A lone cysteine, set in a helix beside an aspartate, marks this site on a MarR family winged helix-turn-helix transcriptional regulator from Bacillales. The binder is an antibody Fv. All structures and binding changes here are computed predictions, with nothing measured.

Target: MNEEPFFQQFITFTASVYQLKHALTNDLRPNDLTPIQYSILEYVSINQPVILSEISDCLQISLPNTSRELKKLTKKNLIMKFTDEKNRRKQFISLSDEGKG

Starting binder: VH: DVQLQESGPSLVKPSQTLSLTCSVTGDPRRIFLLSWIRKFPGNRLEYMGYVNKFGNPKYNPSLKSRISITRDTSKNQYYLDLNSVTTEDTATYYCANNPGGYWGQGTLVTVSA VL: DIVLTQSPATLSVTPGNSVSLSCRASQSVDSGLHWYQQKSHESPRLLIKAAAFRMSGIPSRFSGSGSGTDFTLSINSVETEDFGMYFCQQILGGNRTFGGGTKLEIK

This is the structural model for those sequences.
Amino acid sequence: MNEEPFFQQFITFTASVYQLKHALTNDLRPNDLTPIQYSILEYVSINQPVILSEISDCLQISLPNTSRELKKLTKKNLIMKFTDEKNRRKQFISLSDEGKG
Amino acid sequence: DVQLQESGPSLVKPSQTLSLTCSVTGDPRRIFLLSWIRKFPGNRLEYMGYVNKFGNPKYNPSLKSRISITRDTSKNQYYLDLNSVTTEDTATYYCANNPGGYWGQGTLVTVSA
Amino acid sequence: DIVLTQSPATLSVTPGNSVSLSCRASQSVDSGLHWYQQKSHESPRLLIKAAAFRMSGIPSRFSGSGSGTDFTLSINSVETEDFGMYFCQQILGGNRTFGGGTKLEIK
Repeated sequence: MNEEPFFQQFITFTASVYQLKHALTNDLRPNDLTPIQYSILEYVSINQPVILSEISDCLQISLPNTSRELKKLTKKNLIMKFTDEKNRRKQFISLSDEGKG
Repeated sequence: DVQLQESGPSLVKPSQTLSLTCSVTGDPRRIFLLSWIRKFPGNRLEYMGYVNKFGNPKYNPSLKSRISITRDTSKNQYYLDLNSVTTEDTATYYCANNPGGYWGQGTLVTVSA
Repeated sequence: DIVLTQSPATLSVTPGNSVSLSCRASQSVDSGLHWYQQKSHESPRLLIKAAAFRMSGIPSRFSGSGSGTDFTLSINSVETEDFGMYFCQQILGGNRTFGGGTKLEIK
């Protein structure tokens, strides 16, 4: 039986989606977001889980600017970061559209 | 959700420009990168490039001198132009929302005299 | 350019057995690697994104692992519907190259 990092990661992801849904319904209105931030959220909502460099490339925004905007979105509880259980030090970024619905 | 459909000529003469259209129906908000990919005889895939949501393209360096990918947001259409084709450009051409996983059915383009 | 080398080129398997398909990158792509399945006369289908995340609707017998340069797609208990071509794709940067593919066929 494989108790794989995927299963652990999935459980963490679903719990984080629930917390994000709660934060979105209580704390943030659409007009609080810059156009870049909105585009990042749209990309993440459709393509999650994603990595930082993917967002940077897709939106053609520099890595430092992308990282800065992701920090702002994390502070607003609109995205979350998680790592692969295999200790790869790679952060994945997630958001769920179901939290908005 | 979203549906993608390639259209254009199935036969192009060498030295001409290959022009294809990708039409998007359904929910166009799910298209963030529109990519063109081609499959050669013998099952080799080549990523040709993309145009992103802001209209900014990025191309495979091996094609950069010959390729143009553009969009018309009012028509929900995306375009591939490949200049100066040879018989080696014979392939099935796909548009896709990669990495989103939505692909068109593909269209075979033959380059022949 | 990042070159992706898939091995083996062809893998013959009896249904019910398990297999592993390899994809090796010429330089690190972190976790930025996708796996696709393409059956005859169909468009490619995304199975696994970002090395290890199975797409919705993909059977649990498919799994992906690896990071950096060495990646594996595993299929536990292959079913007859699984035969076809399998491609890896790196998604680091905009050139998004594909591997040469592995043909999975009935033994």

H: and L: mark heavy- and light-chain residues, numbered sequentially along each chain; unprefixed residues are the target's. At the start, the heavy chain meets E42 to I46 and D57 to Q60, while the light chain reaches the strand residues F82 and F92.

## Mutant 1

Q: How does L:A52I stack up against the starting design on predicted binding?

A: Ahead of it. In CDR-L2, alanine makes no lasting contact, whereas isoleucine reaches D84 and F92, probably adding nonpolar burial. This becomes the running best.

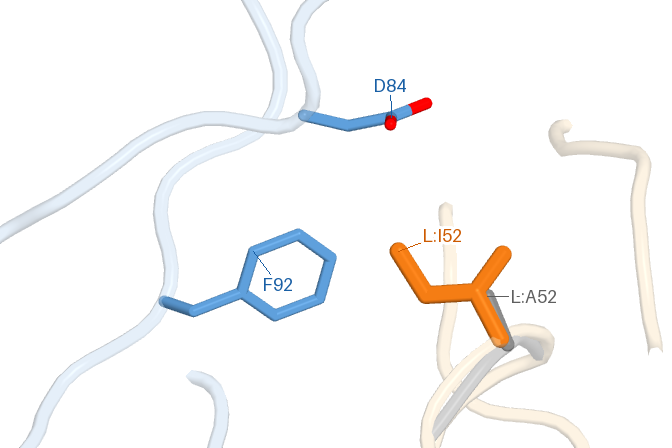
L:A52I near D84 and F92, with the old side chain gray, the new one orange and target residues blue. The close-ups each come from a single predicted structure, whose polar contacts are dashed; the text counts only contacts that most of the models share.

## Mutant 2

Q: I need predicted binding at least as good as the running best's. Does H:F54Y + L:S31W clear that bar?

A: No, it falls short. H:Y54 trades phenylalanine's greasy contacts with F10 and L59 for a hydrogen bond to S39, possibly a poor exchange. L:W31 keeps F92 and adds N87 and K90.

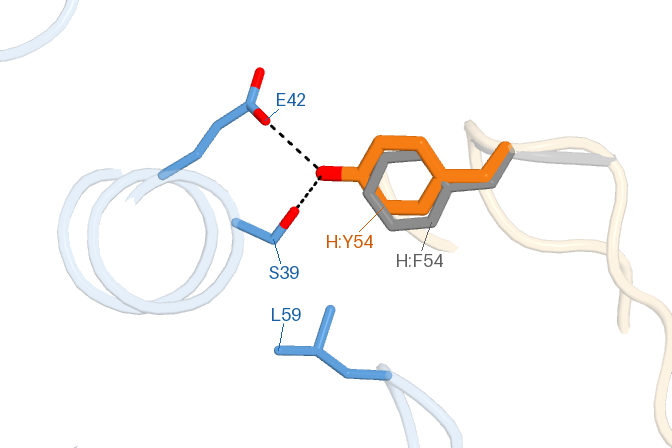
H:F54Y near S39, E42 and L59.

## Mutant 3

Q: True or false: L:I52S + L:G94S would outperform the running best in the model.

A: False, it would underperform. L:S52 hydrogen-bonds to D84 but gives up F92, suggesting nonpolar bulk suits this spot better. L:S94 loses glycine's faint touch on D57.

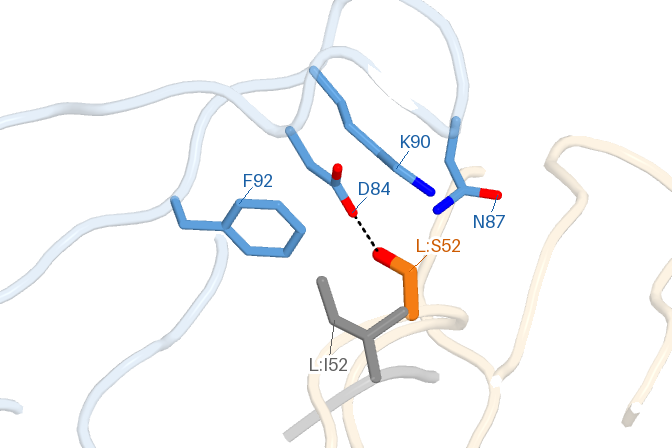
L:I52S near D84 and F92.

## Mutant 4

Q: Would H:Y50D + H:K53R + L:S31R help or hurt the predicted interaction?

A: Hurt. H:D50 loses tyrosine's hydrogen bonds to D57 and Q60, and its charge may repel D57. Neighbouring backbone bonds to C58 and Q60 also go. H:R53 preserves the E42 salt bridge, while L:R31 leaves F92 for K90.

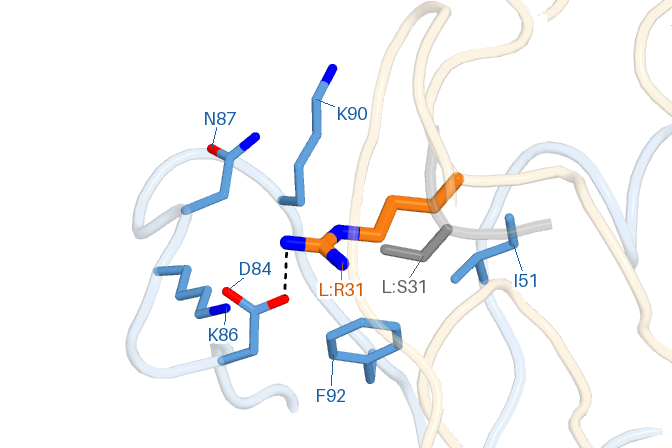
L:S31R near K90 and F92.

## Mutant 5

Q: Could you tell me whether H:L33F + H:K53V + L:I91Y improves predicted affinity?

A: No, it drops. H:F33 spreads from C58 to Y43 and D57, and L:Y91 settles against I51 and E54. But H:V53 cannot pair with E42, and H:Y50's hydrogen bonds disappear, perhaps displaced by the added bulk.

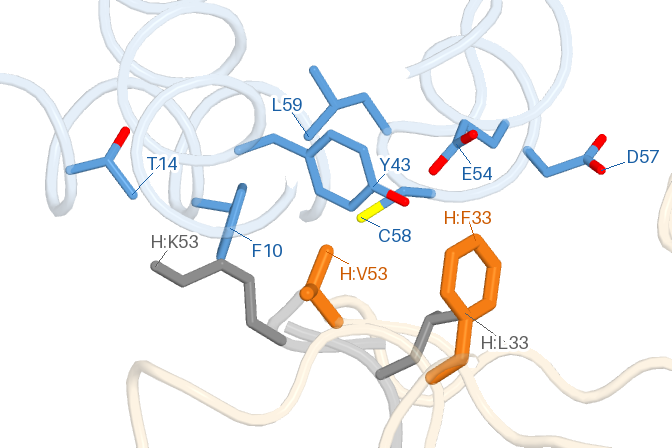
H:L33F + H:K53V near Y43, D57, C58 and L59.

## Mutant 6

Q: Where does H:N52L + H:N98A stand against the running best on predicted binding?

A: Far behind, with no reliable docking. Leucine's side chain cannot replace H:N52's hydrogen bond to the C58 backbone. H:N98 has no lasting target contact, though it might support CDR-H3.

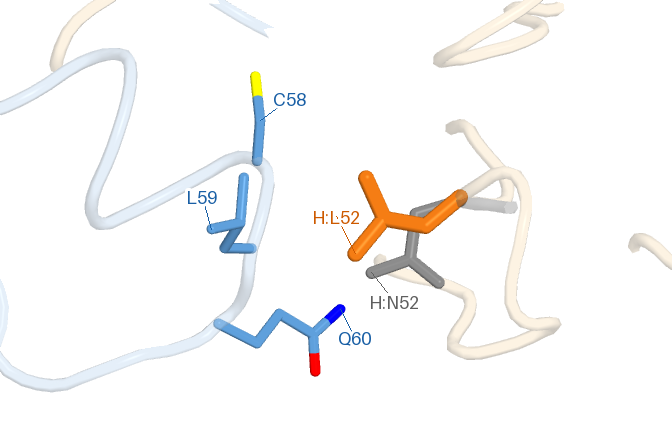
H:N52L near C58, L59 and Q60.

## Mutant 7

Q: Does H:K58Y + L:F53I at least match the running best's predicted binding?

A: No, it falls far short. H:Y58 forfeits the D57 salt bridge, and CDR-H2's hydrogen bonds to the backbone of D57, C58 and Q60 vanish. L:I53 retains P49 and F92 but misses F82.

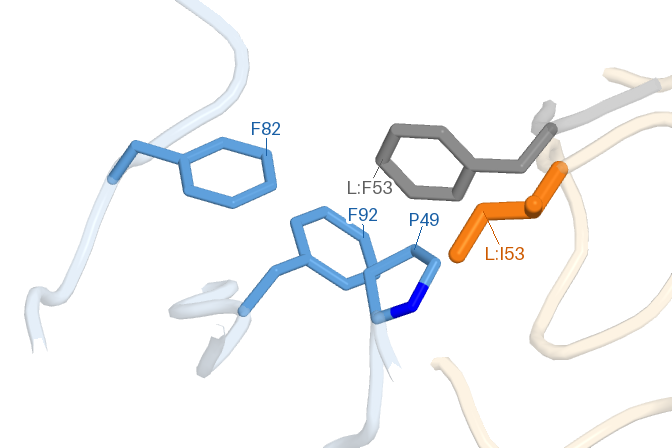
L:F53I near P49, F82 and F92.

## Mutant 8

Q: True or false: L:I91T + L:L92D is expected to outbind the running best.

A: False, it would do worse. L:T91 loses a marginal contact with E54. L:D92 turns a grazing contact with S53 into a hydrogen bond, but its charge may be unwelcome near acidic E54 and D57.

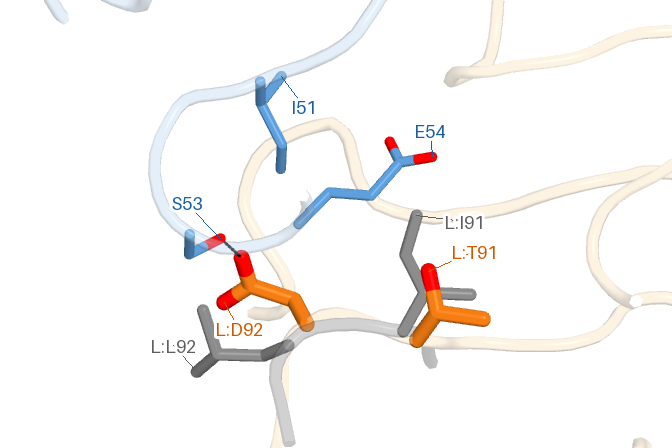
L:I91T + L:L92D near I51, S53 and E54.

## Mutant 9

Q: Would H:N52M + L:F53Y help or hurt modelled binding?

A: Hurt, badly, leaving the complex's arrangement uncertain. Losing H:N52's bond to C58 is again a suspect, although a new hydroxyl among P49, F82 and F92 could also be costly.

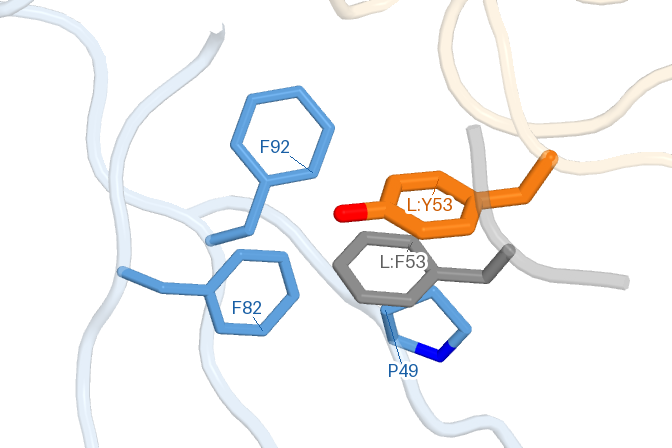
L:F53Y near P49, F82 and F92.

## Mutant 10

Q: Does H:K53V + H:F54W + L:G93R improve computed affinity?

A: No, it drops. H:V53 rests on C58, again sacrificing the E42 salt bridge. H:W54 hydrogen-bonds to the L59 backbone but leaves F10. L:R93, like glycine, finds no steady partner.

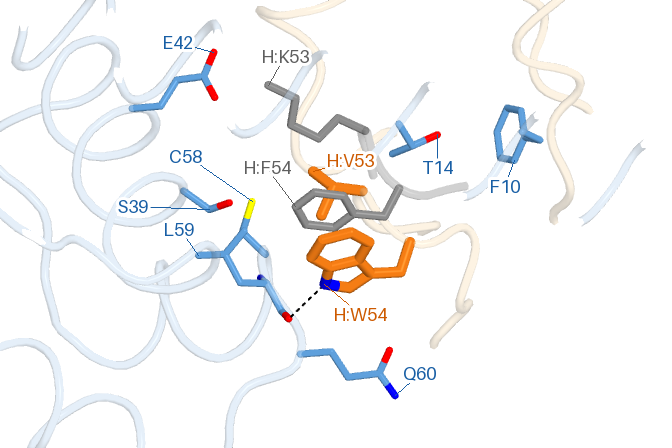
H:K53V + H:F54W near F10, E42, C58 and L59.

## Mutant 11

Q: How does H:N56F + L:R96K compare with the running best on predicted binding?

A: Ahead of it. H:F56 keeps the backbone bond to Q60 and adds helix residues F7 and F10, plausibly covering exposed hydrophobic surface. L:K96 preserves the D57 salt bridge. Both mutations carry forward.

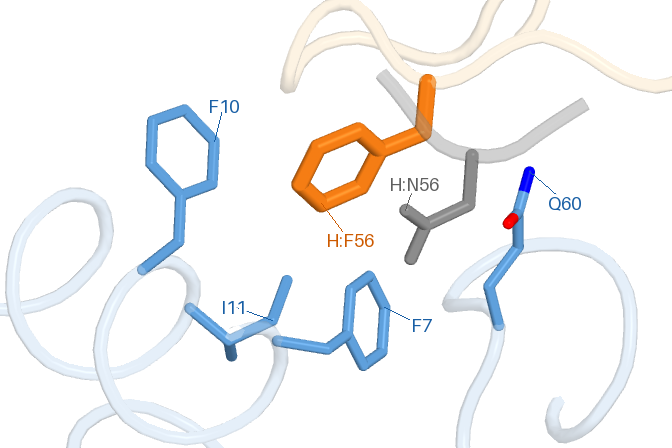
H:N56F near F7, F10, I11 and Q60.

## Mutant 12

Q: Is H:P57T + L:L92F predicted to bind at least as well as the running best?

A: Yes, it roughly matches it. L:F92 adds a backbone bond to S53, while H:T57 loses a light touch on Q60 and L:G94 loses its bond to D57. These may cancel, and the running best stays.

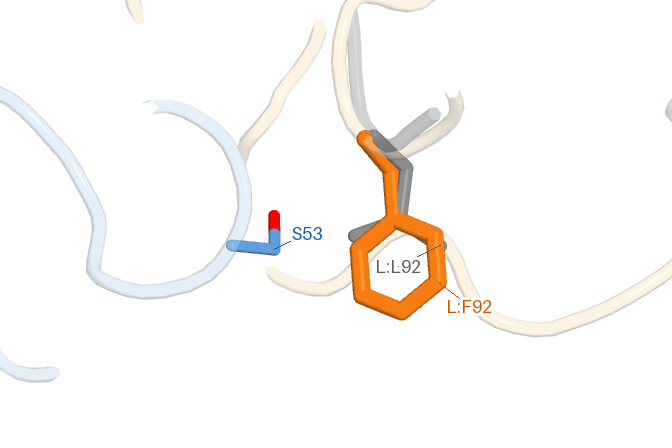
L:L92F near S53.

## Mutant 13

Q: True or false: L:G32W would beat the running best on predicted binding.

A: False, it would do far worse, and the model cannot place it confidently. This CDR-L1 glycine just brushes I51, so there is probably no room for tryptophan.

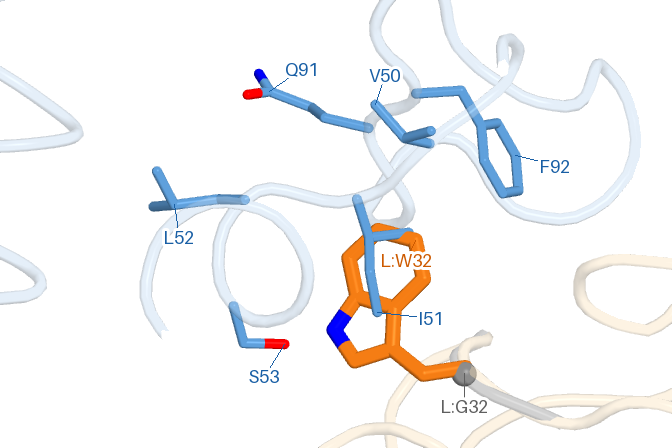
L:G32W near I51, S53 and F92.

## Mutant 14

Q: Would H:F56L + L:S31A + L:L92Y help or hurt the predicted interaction?

A: Help. L:Y92 adds a backbone bond to S53, L:I91 gains I51, and L:A31 stays against F92. H:L56 shifts from F7 and F10 toward Q60, keeping its backbone bond. No mutation can be credited alone, and all three carry forward.

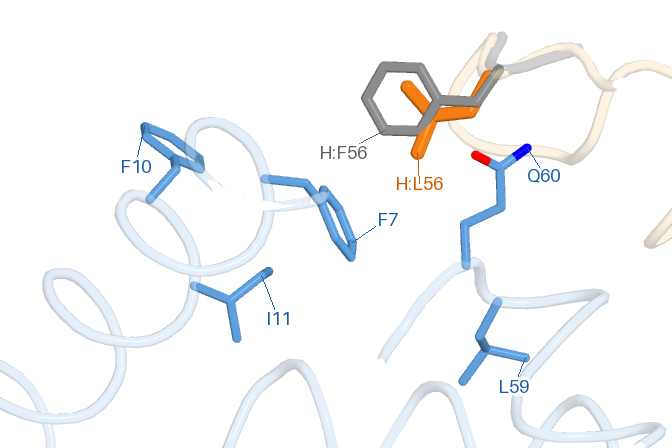
H:F56L near F7, F10 and Q60.

## Mutant 15

Q: Can you tell me whether H:R29T + H:L33V raises predicted affinity?

A: Yes, it improves. In CDR-H1, H:T29 still only skims I46 and H:V33 still meets C58, which explains little. Elsewhere H:F54 gains I11 and L:A31 gains K90, perhaps reflecting closer seating. This is the new running best.

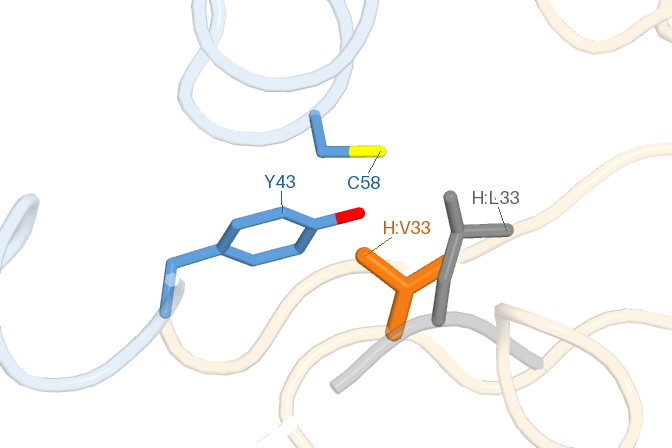
H:L33V near Y43 and C58.

## Mutant 16

Q: How does H:T29I + H:V33L + L:Y92V stack up against the running best in the model?

A: Behind it. L:V92 touches S53 without tyrosine's backbone bond. The CDR-H1 contacts look unchanged, but H:F54 and H:L56 withdraw from I11, and H:L56 from F10, apparently outweighing new polar contacts with K90 and D57.

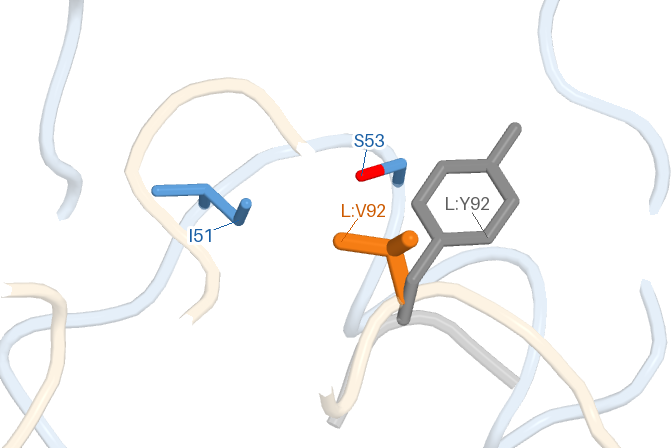
L:Y92V near I51 and S53.

## Mutant 17

Q: Does L:I52N + L:G93K + L:G94N hold up to the running best's predicted binding?

A: No, it falls short. L:N52 abandons D84 and F92, and neighbouring L:F53 loses F82 and F92, so that hydrophobic cluster seems to loosen. Like the glycines, L:K93 and L:N94 contribute little contact with D57.

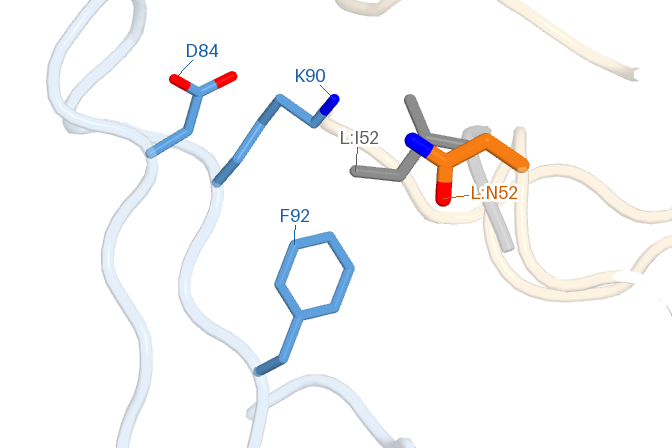
L:I52N near D84, K90 and F92.

## What the target wants

The overall best is mutant 15, which carries H:R29T + H:L33V + H:N56L + L:S31A + L:A52I + L:L92Y + L:R96K. It has a confidently modelled interface and is predicted to bind far better than the start.

Its sequence: VH: DVQLQESGPSLVKPSQTLSLTCSVTGDPTRIFVLSWIRKFPGNRLEYMGYVNKFGLPKYNPSLKSRISITRDTSKNQYYLDLNSVTTEDTATYYCANNPGGYWGQGTLVTVSA VL: DIVLTQSPATLSVTPGNSVSLSCRASQSVDAGLHWYQQKSHESPRLLIKAAIFRMSGIPSRFSGSGSGTDFTLSINSVETEDFGMYFCQQIYGGNKTFGGGTKLEIK

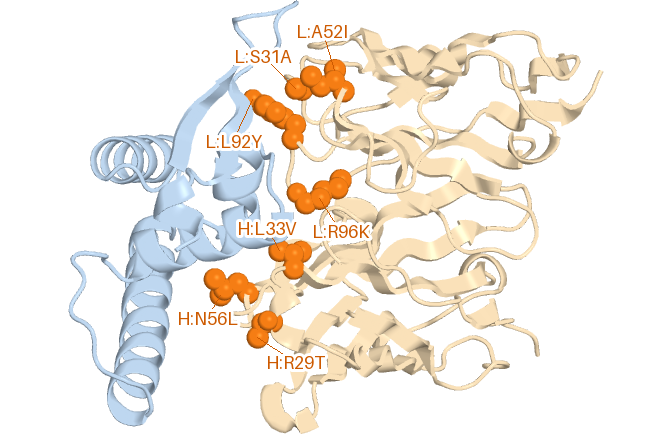
The whole complex, with the target pale blue, the binder pale orange and side chains that differ from the start as orange spheres.

The predictions favor a polar core flanked by hydrophobic patches. In the core, H:Y50 and H:N52 hydrogen-bond along D57 to Q60, H:K58 and L:K96 pair with D57, and H:K53 pairs with E42. On one flank, nonpolar H:F54 and H:L56 cover the helix bearing F10 and I11. On the other, L:I52 and L:F53 cover the patch around F92, where isoleucine at L:52 is the one individually isolated gain.

They also favor small residues at L:31 and L:32, valine at H:33 against C58, aromatic H:F32 against Y43 and I46, and tyrosine at L:92 beside S53. They disfavor tryptophan at L:32, polar residues at L:52, acids near D57, and losing the core's hydrogen bonds or salt bridges, though most of these lessons are inferred from combined mutations.